Client: The target is the archaeal DNA-directed RNA polymerase subunit Rpo5: MAAKKEFDIFTHELVPEHRILSEEEKEELLRKYRIKISQLPQIKASDPAVVALGAKPGDVLEIKRKSPTAGYYYYYRLVVED

The starting antibody Fv is: VH: QVQLQESGPGLVKPSETLSLTCTVSGFPVNDLFYHWVRQAPGKGLEWLGVIYPNGGATYNTPFTSRLTISVDTSKNQFSLKLSSVTAADTAVYYCARSDMFEFDHWGQGTLVTVSS VL: EIVLTQSPDFQSVTPKEKVTITCRASQSISNYLHWYQQKPDQSPKLLIKHVSVLDSGIPSRFSGSGSGTDFTLTINSLEAEDAATYYCQQSYELEETFGQGTKLEIK

The two are predicted to dock like this:
């Protein structure tokens, strides 16, 4: 899923920490975890990261975390109104 | 500072319903994903199901006819009911929390014995 | 269902040795593989998430590697407190599954 995109940019130390999933990526995420979009953990539209990204309610954000051990992983949030 | 604590009867008779509650402290119970995982004595870990922020649930296939996981946001708790239990359901039951299904917080576990 | 097979099931180990535990998945799971430590009469504790990311407070003697179907947990210079059972777990898709466990005991 999101791991394929990380594979393509492994030569850069700084990768965008937030992005908006495409509809295709969103559908794959929901299928893999057998969930509906409304079942995702949420983030408020007023959140600074949401505002900076230009995301709107209904968007699903992919958030990349880089740990002190130089690994990284992804988590997902549904943007909702305040 | 997230804490999870299982509670419920430690002894259940065959054919009855096993009922457990997990009390969540430090975070709202509907913030992320919450799970039940069990471990039969001397055996490995078995995932039972997950409850989502909106109160929906997904269950491991063998348990879909017997298992209900539900949430009470006013008490910050989620619960497990497993019907028609047998000796095979004797296990330590854990509640756990995850963001994307790596279980970063676990309760202490509670042993439930099913005995005739 | 994705089956995770650990090797070995049991290992008797000497302090300060390097210990390697493997986990093989029945299909590719990319980097959605996590490791837990469980000491006797305790709940599992997350050690490593996403193959190689140490969880907070985990000693640096623990490391993880692999991708796809083959994964390894390594303990560099084993300590006595590392005697425990270790589980791998996949989060690539539901249903969540665990390996059968690897028990480490100190000689």
């Amino acid at each position: 899923m999101a791991a394929k995109k990380e594979f393509d940019i492994f030569t850069h130390e700084l990768v965008p920490e937030h992005r908006i999933l495409s509809e295709e990526e969103k559908e794959e995420l929901l299928r893999k975890y057998r969930i509906k979009i409304s079942q995702l953990p949420q983030i408020k539209a007023s959140d600074p990261a949401v505002v900076a990204l230009g995301a709107k309610p209904g968007d699903v954000l992919e958030i990349k975390r880089k740990s002190p051990t130089a690994g990284y992983y992804y988590y997902y949030r549904l943007v909702v109104e305040d | 500072q997230v804490q999870l604590q299982e509670s419920g009867p430690g002894l259940v008779k065959p054919s009855e319903t096993l009922s457990l509650t997990c009390t969540v402290s430090g975070f709202p119970v509907n913030d992320l994903f919450y799970h039940w995982v069990r471990q039969a004595p001397g055996k490995g870990l078995e995932w039972l199901g997950v409850i989502y922020p909106n109160g929906g649930a997904t269950y491991n296939t063998p348990f879909t006819s017997r298992l209900t996981i539900s949430v009470d946001t006013s008490k910050n708790q989620f619960s497990l009911k497993l019907s028609s239990v047998t000796a095979a359901d004797t296990a330590v039951y854990y509640c756990a929390r995850s963001d994307m299904f790596e279980f970063d917080h676990w309760g202490q576990g509670t042993l439930v014995t099913v005995s005739s | 269902e994705i089956v995770l097979t650990q090797s070995p099931d049991f290992q008797s180990v000497t302090p300060k040795e390097k210990v390697t535990i493997t986990c093989r998945a029945s299909q590719s799971i990319s980097n959605y593989l996590h490791w837990y430590q469980q000491k006797p009469d305790q709940s599992p504790k997350l050690l490593i998430k996403h193959v190689s990311v140490l969880d907070s407070g985990i000693p640096s003697r623990f490391s993880g590697s692999g991708s796809g179907t083959d994964f390894t947990l390594t303990i560099n210079s084993l300590e006595a407190e590392d005697a425990a059972t270790y589980y791998c777990q996949q989060s690539y898709e539901l249903e969540e599954t665990f390996g059968q466990g690897t028990k480490l005991e100190i000689k």

Consultant: However plausible they seem, all the structures and binding effects here are computed, not measured.

Client: Numbering each chain sequentially, what does VH Y52F do in CDR-H2?

Consultant: It outperforms the start in silico and becomes the baseline. Either ring rests against target Ile35 and Gln39, so the hydroxyl appears dispensable. VL also gains contacts with target Ser67 and Ala70, so the benefit may not be local.

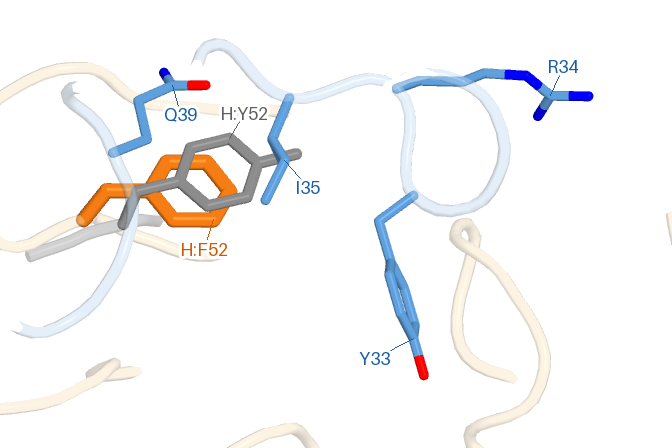
VH Y52F, old side chain gray and new orange, with target Tyr33, Arg34, Ile35 and Gln39 in blue. Only one of the repeated predictions is pictured each time, with dashes for its possible hydrogen bonds; only those that persist from model to model count as bonds in the text.

Client: What about VH D99Y in CDR-H3?

Consultant: Predicted binding is weaker, so VH Asp99 stays. The aspartate lies against target Tyr75 and forms a salt bridge with Arg77. Tyrosine reaches target Arg65, Tyr73 and Tyr75 in a shifted pose, which apparently cannot make up for that charge pair.

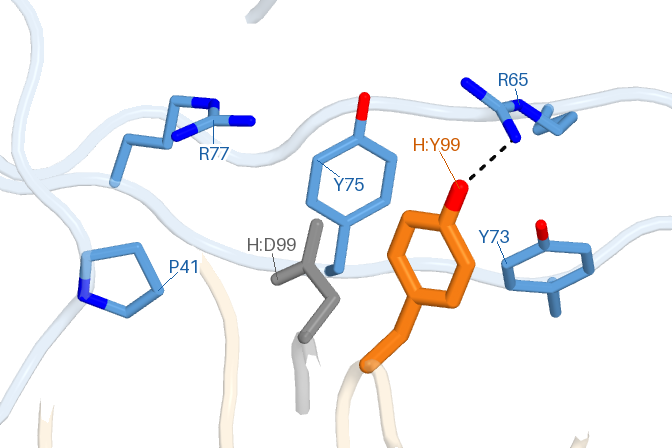
VH D99Y with target Arg65, Tyr73, Tyr75 and Arg77.

Client: And VH F52H together with VL H50R/Y92L?

Consultant: That underperforms badly in silico and is dropped. The antibody docks differently, and VH His52 only grazes target Gln39. VL Arg50 trades target Ser67 and Tyr73 for a salt bridge to Glu27, while VL Leu92 meets target Leu78 instead of Lys32. No single replacement can take the blame.

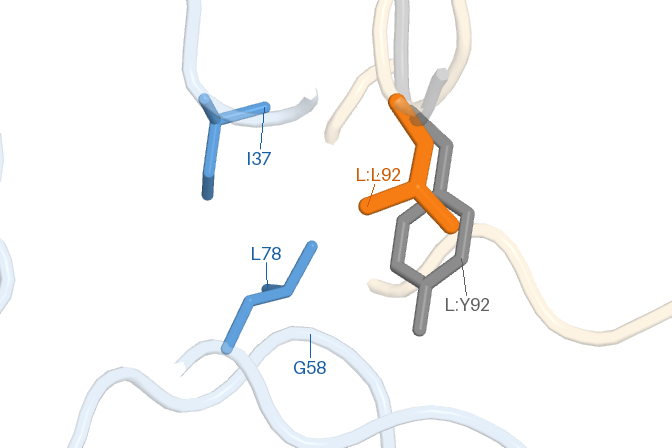
VL Y92L, the old binder overlaid on the new pose, with target Ile37, Gly58 and Leu78.

Client: How does VH P53Y fare in CDR-H2?

Consultant: It is predicted to be very harmful, so the baseline stands. Proline sits against target Leu40, whereas the variant cannot be placed reliably. The loop may need proline's compact, rigid ring.

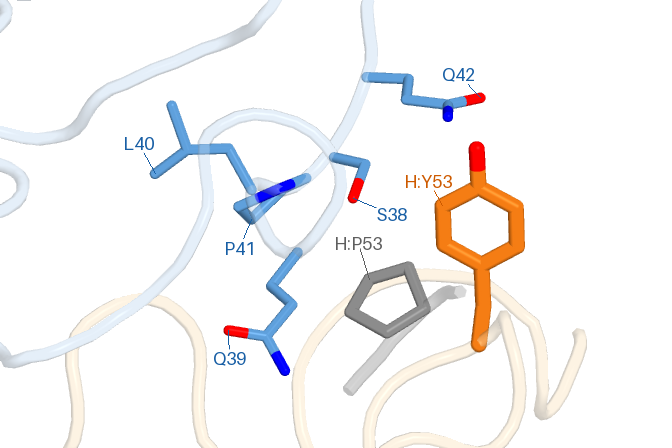
VH P53Y overlaid on the earlier pose, with target Ser38 through Gln42.

Client: What happens with VH F33W in CDR-H1?

Consultant: This variant is predicted to bind more tightly and becomes the baseline. Tryptophan keeps phenylalanine's contact with target Pro41, reaches Ile35 and hydrogen-bonds to the Gln39 backbone. Its larger ring and NH donor probably explain the gain. Nearby VH residues also engage target Gln42, although the VL contacts gained in the first round disappear.

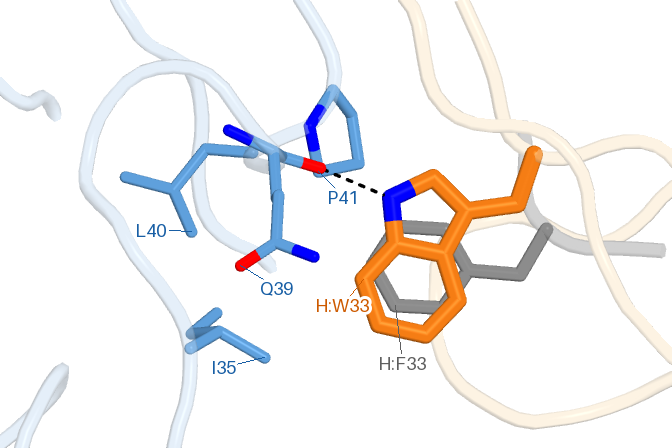
VH F33W with target Ile35, Gln39, Leu40 and Pro41.

Client: And VL Y32S in CDR-L1?

Consultant: Predicted binding is about the same, and the baseline stays. Tyrosine hydrogen-bonds to target Tyr33 and serine makes no lasting contact, suggesting that this bond contributes little.

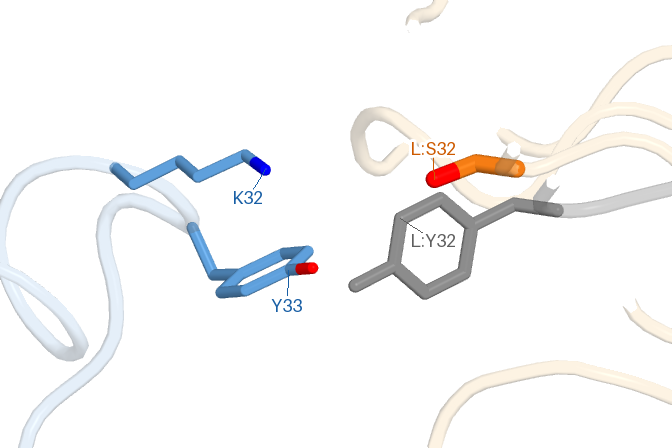
VL Y32S with target Lys32 and Tyr33.

Client: What does VH P53L do?

Consultant: The predicted effect is strongly negative, so proline remains. In this baseline it nestles against target Gln39, Leu40 and Gln42. Leucine keeps only Gln42, and neighbouring VH Asn54 stops packing against target Ser38. As with tyrosine, a bigger hydrophobic side chain seems a poor substitute for proline's shape.

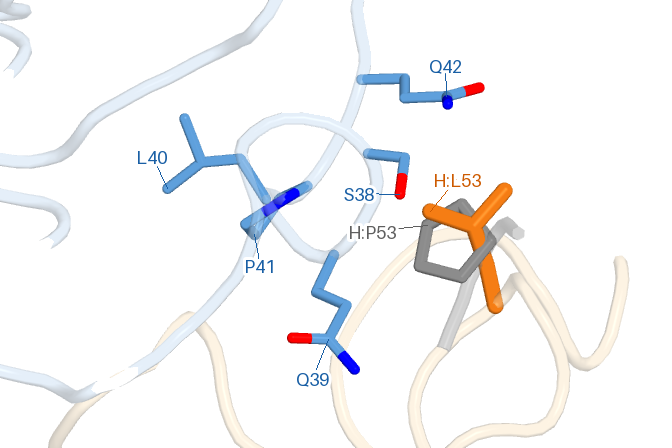
VH P53L with target Ser38 through Gln42.

Client: How about VH F52H/D99I with VL V53I?

Consultant: Predicted binding is far weaker, and the set is discarded. In the baseline, VH Phe52 touches target Gln39, VH Asp99 pairs with target Arg77, and VL Val53 meets target Ser67 and Tyr73. The variant has no trustworthy pose to compare. Losing the charge may hurt, but this round cannot separate the three replacements.

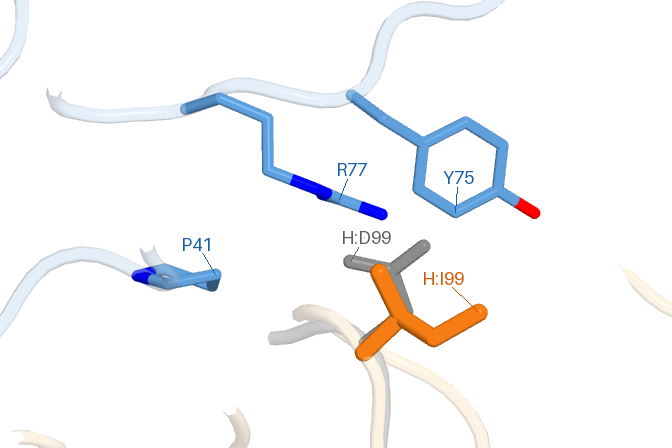
VH D99I overlaid on the earlier pose, with target Pro41, Tyr75 and Arg77.

Client: What comes of VL E96F in CDR-L3?

Consultant: It is predicted to be helpful and joins the baseline. Glutamate has no stable target contact, and phenylalanine only brushes target Tyr33. However, hydrogen bonds appear from VH Asn54 to target Gln39 and from VL Tyr92 to target Tyr33, so the benefit may be indirect.

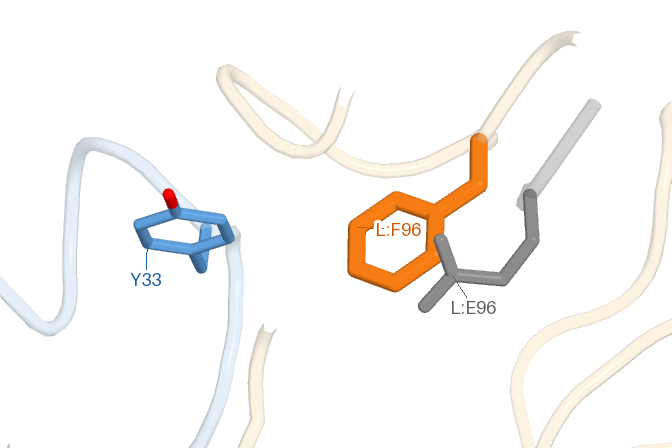
VL E96F with target Tyr33.

Client: And VL L94M in the same loop?

Consultant: It is predicted to be harmless but offers no gain, so leucine stays. Leucine skims target Tyr33 and Ile35, and methionine skims only Tyr33. Neither seems to bear much load.

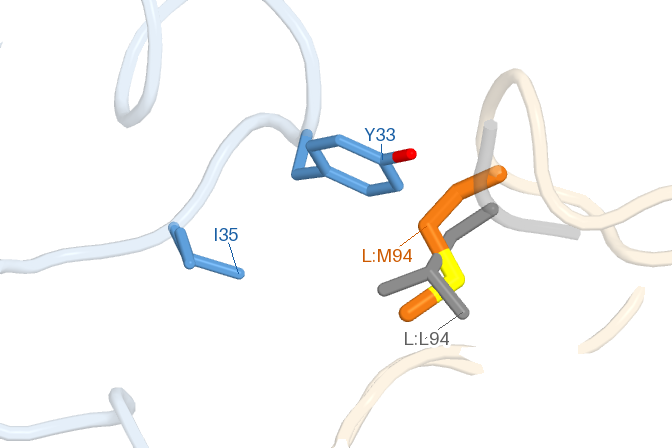
VL L94M with target Tyr33 and Ile35.

Client: What about VH E102W in CDR-H3?

Consultant: It underperforms in silico and is left out. Glutamate lies against target Tyr75 and hydrogen-bonds to it, while tryptophan contacts target Tyr73 instead. VH Phe101 and VL His50 also lose contacts with Tyr75, suggesting that the glutamate supports a network around that ring.

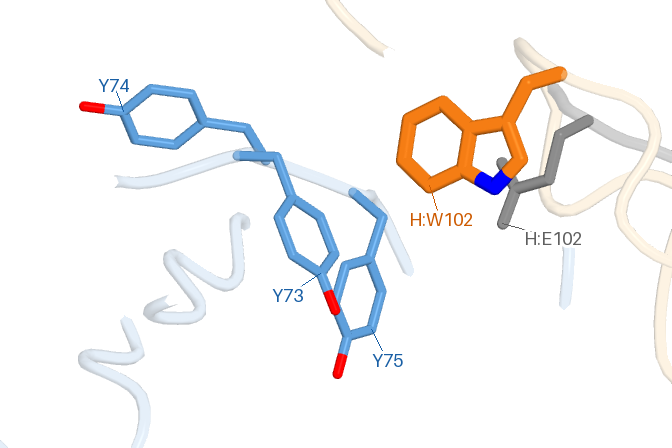
VH E102W with target Tyr73, Tyr74 and Tyr75.

Client: How does VH D31E with VL N31I/E93Y compare?

Consultant: Predicted binding is stronger, and all three enter the baseline. VH Glu31 keeps the backbone hydrogen bond to target Gln42, and its longer side chain adds a salt bridge to Lys44. VL Ile31 exchanges a hydrogen bond to the target's Tyr72 backbone for packing against Ala70 and Tyr73. VL Tyr93 settles against target Lys32, which glutamate hardly reaches. Any of these could contribute.

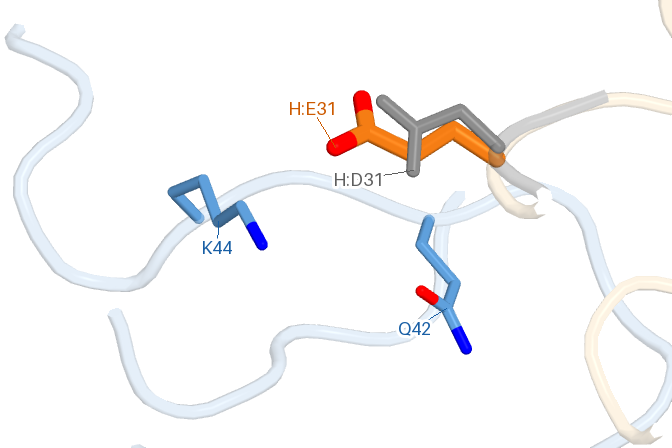
VH D31E with target Gln42 and Lys44.

Client: What does VH E31Q do on its own?

Consultant: The predicted effect is neutral, so glutamate stays. Glutamine loses the salt bridge to target Lys44 but keeps the backbone bond to Gln42 and rests against that residue. The bridge therefore looks optional.

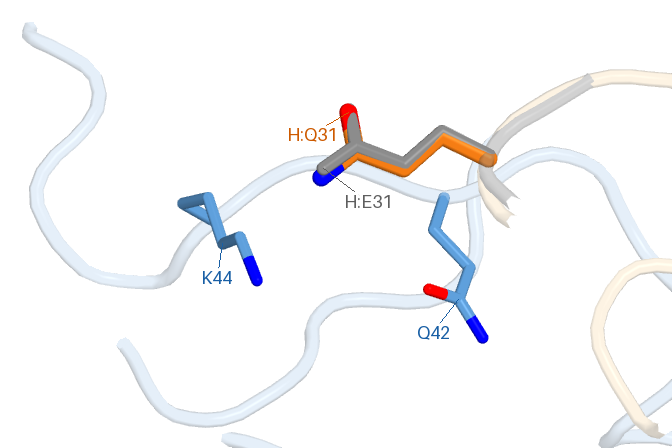
VH E31Q with target Gln42 and Lys44.

Client: And VH E31R with VL Y32S/Y93E?

Consultant: It roughly ties in silico, leaving the baseline in place. VH Arg31 keeps the backbone bond and adds another hydrogen bond to target Gln42, though it brings a positive charge near Lys44. VL Ser32 loses a faint contact with target Tyr33, and VL Glu93 gives up packing against target Lys32. This hints that the retained VL Ile31 matters in the earlier trio, but no variant isolates it.

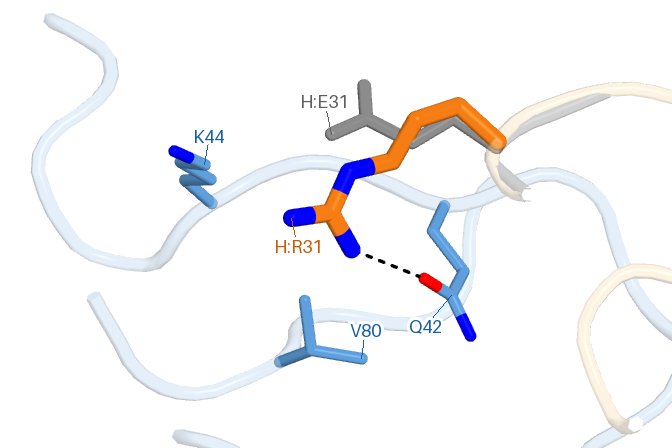
VH E31R with target Gln42, Lys44 and Val80.

Client: What happens with VH F52D?

Consultant: It is predicted to bind much more weakly, so phenylalanine stays. Aspartate still touches target Gln39 but loses Ile35, and VH Asn54 loses its hydrogen bonds to target Ser38 and Gln39. New contacts elsewhere do not compensate. The ring probably both covers a nonpolar patch and positions the loop.

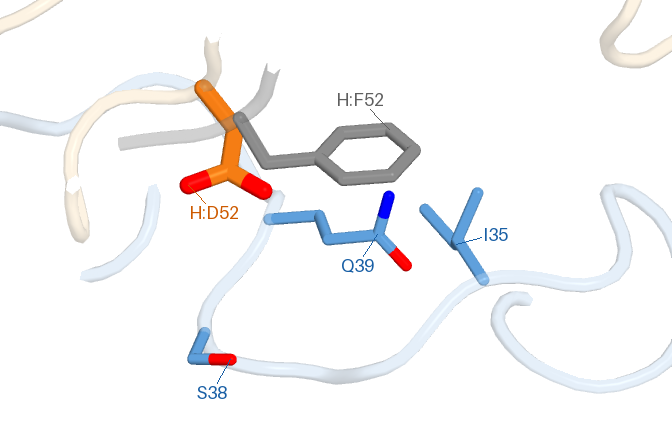
VH F52D with target Ile35, Ser38 and Gln39.

Client: Which design is best overall?

Consultant: The one carrying VH D31E/F33W/Y52F and VL N31I/E93Y/E96F, which far outperforms the start in silico and has a confidently modelled interface: VH: QVQLQESGPGLVKPSETLSLTCTVSGFPVNELWYHWVRQAPGKGLEWLGVIFPNGGATYNTPFTSRLTISVDTSKNQFSLKLSSVTAADTAVYYCARSDMFEFDHWGQGTLVTVSS VL: EIVLTQSPDFQSVTPKEKVTITCRASQSISIYLHWYQQKPDQSPKLLIKHVSVLDSGIPSRFSGSGSGTDFTLTINSLEAEDAATYYCQQSYYLEFTFGQGTKLEIK

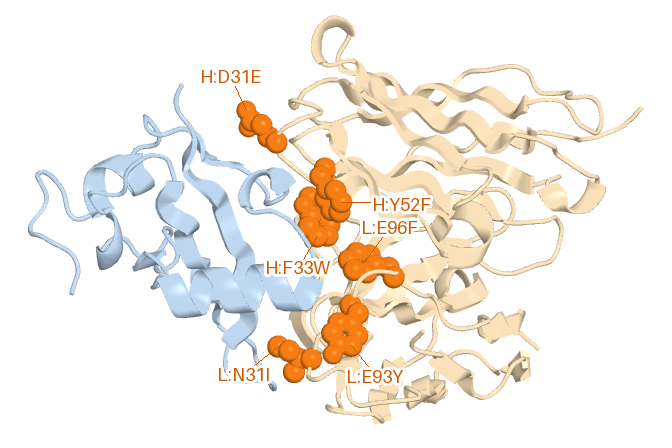
The whole final complex, target pale blue and binder pale orange, with side chains that differ from the start as orange spheres.

Client: So what does this target want from a binder?

Consultant: Along the target's stretch from Ile35 to Gln42, the predictions favor tryptophan at VH 33 for packing and a backbone hydrogen bond, a nonpolar ring at VH 52, and proline at VH 53. Beside them, VH Asn54 supplies hydrogen bonds.

Around target Tyr75 and Arg77, they favor the acidic VH Asp99 and Glu102. Between those two, hydrophobic VH Met100 and Phe101 cover target Tyr33, although neither is varied here.

In VL they favor phenylalanine over glutamate at 96, while Ile31 and Tyr93 have support only as part of a group. VH 31, VL 32 and VL 94 appear tolerant of the replacements tried.

The predictions argue against aspartate at VH 52, bulky replacements for VH Pro53, and large aromatics in place of either CDR-H3 acid at the interface. Histidine at VH 52 is also suspect, though it appears only in combinations.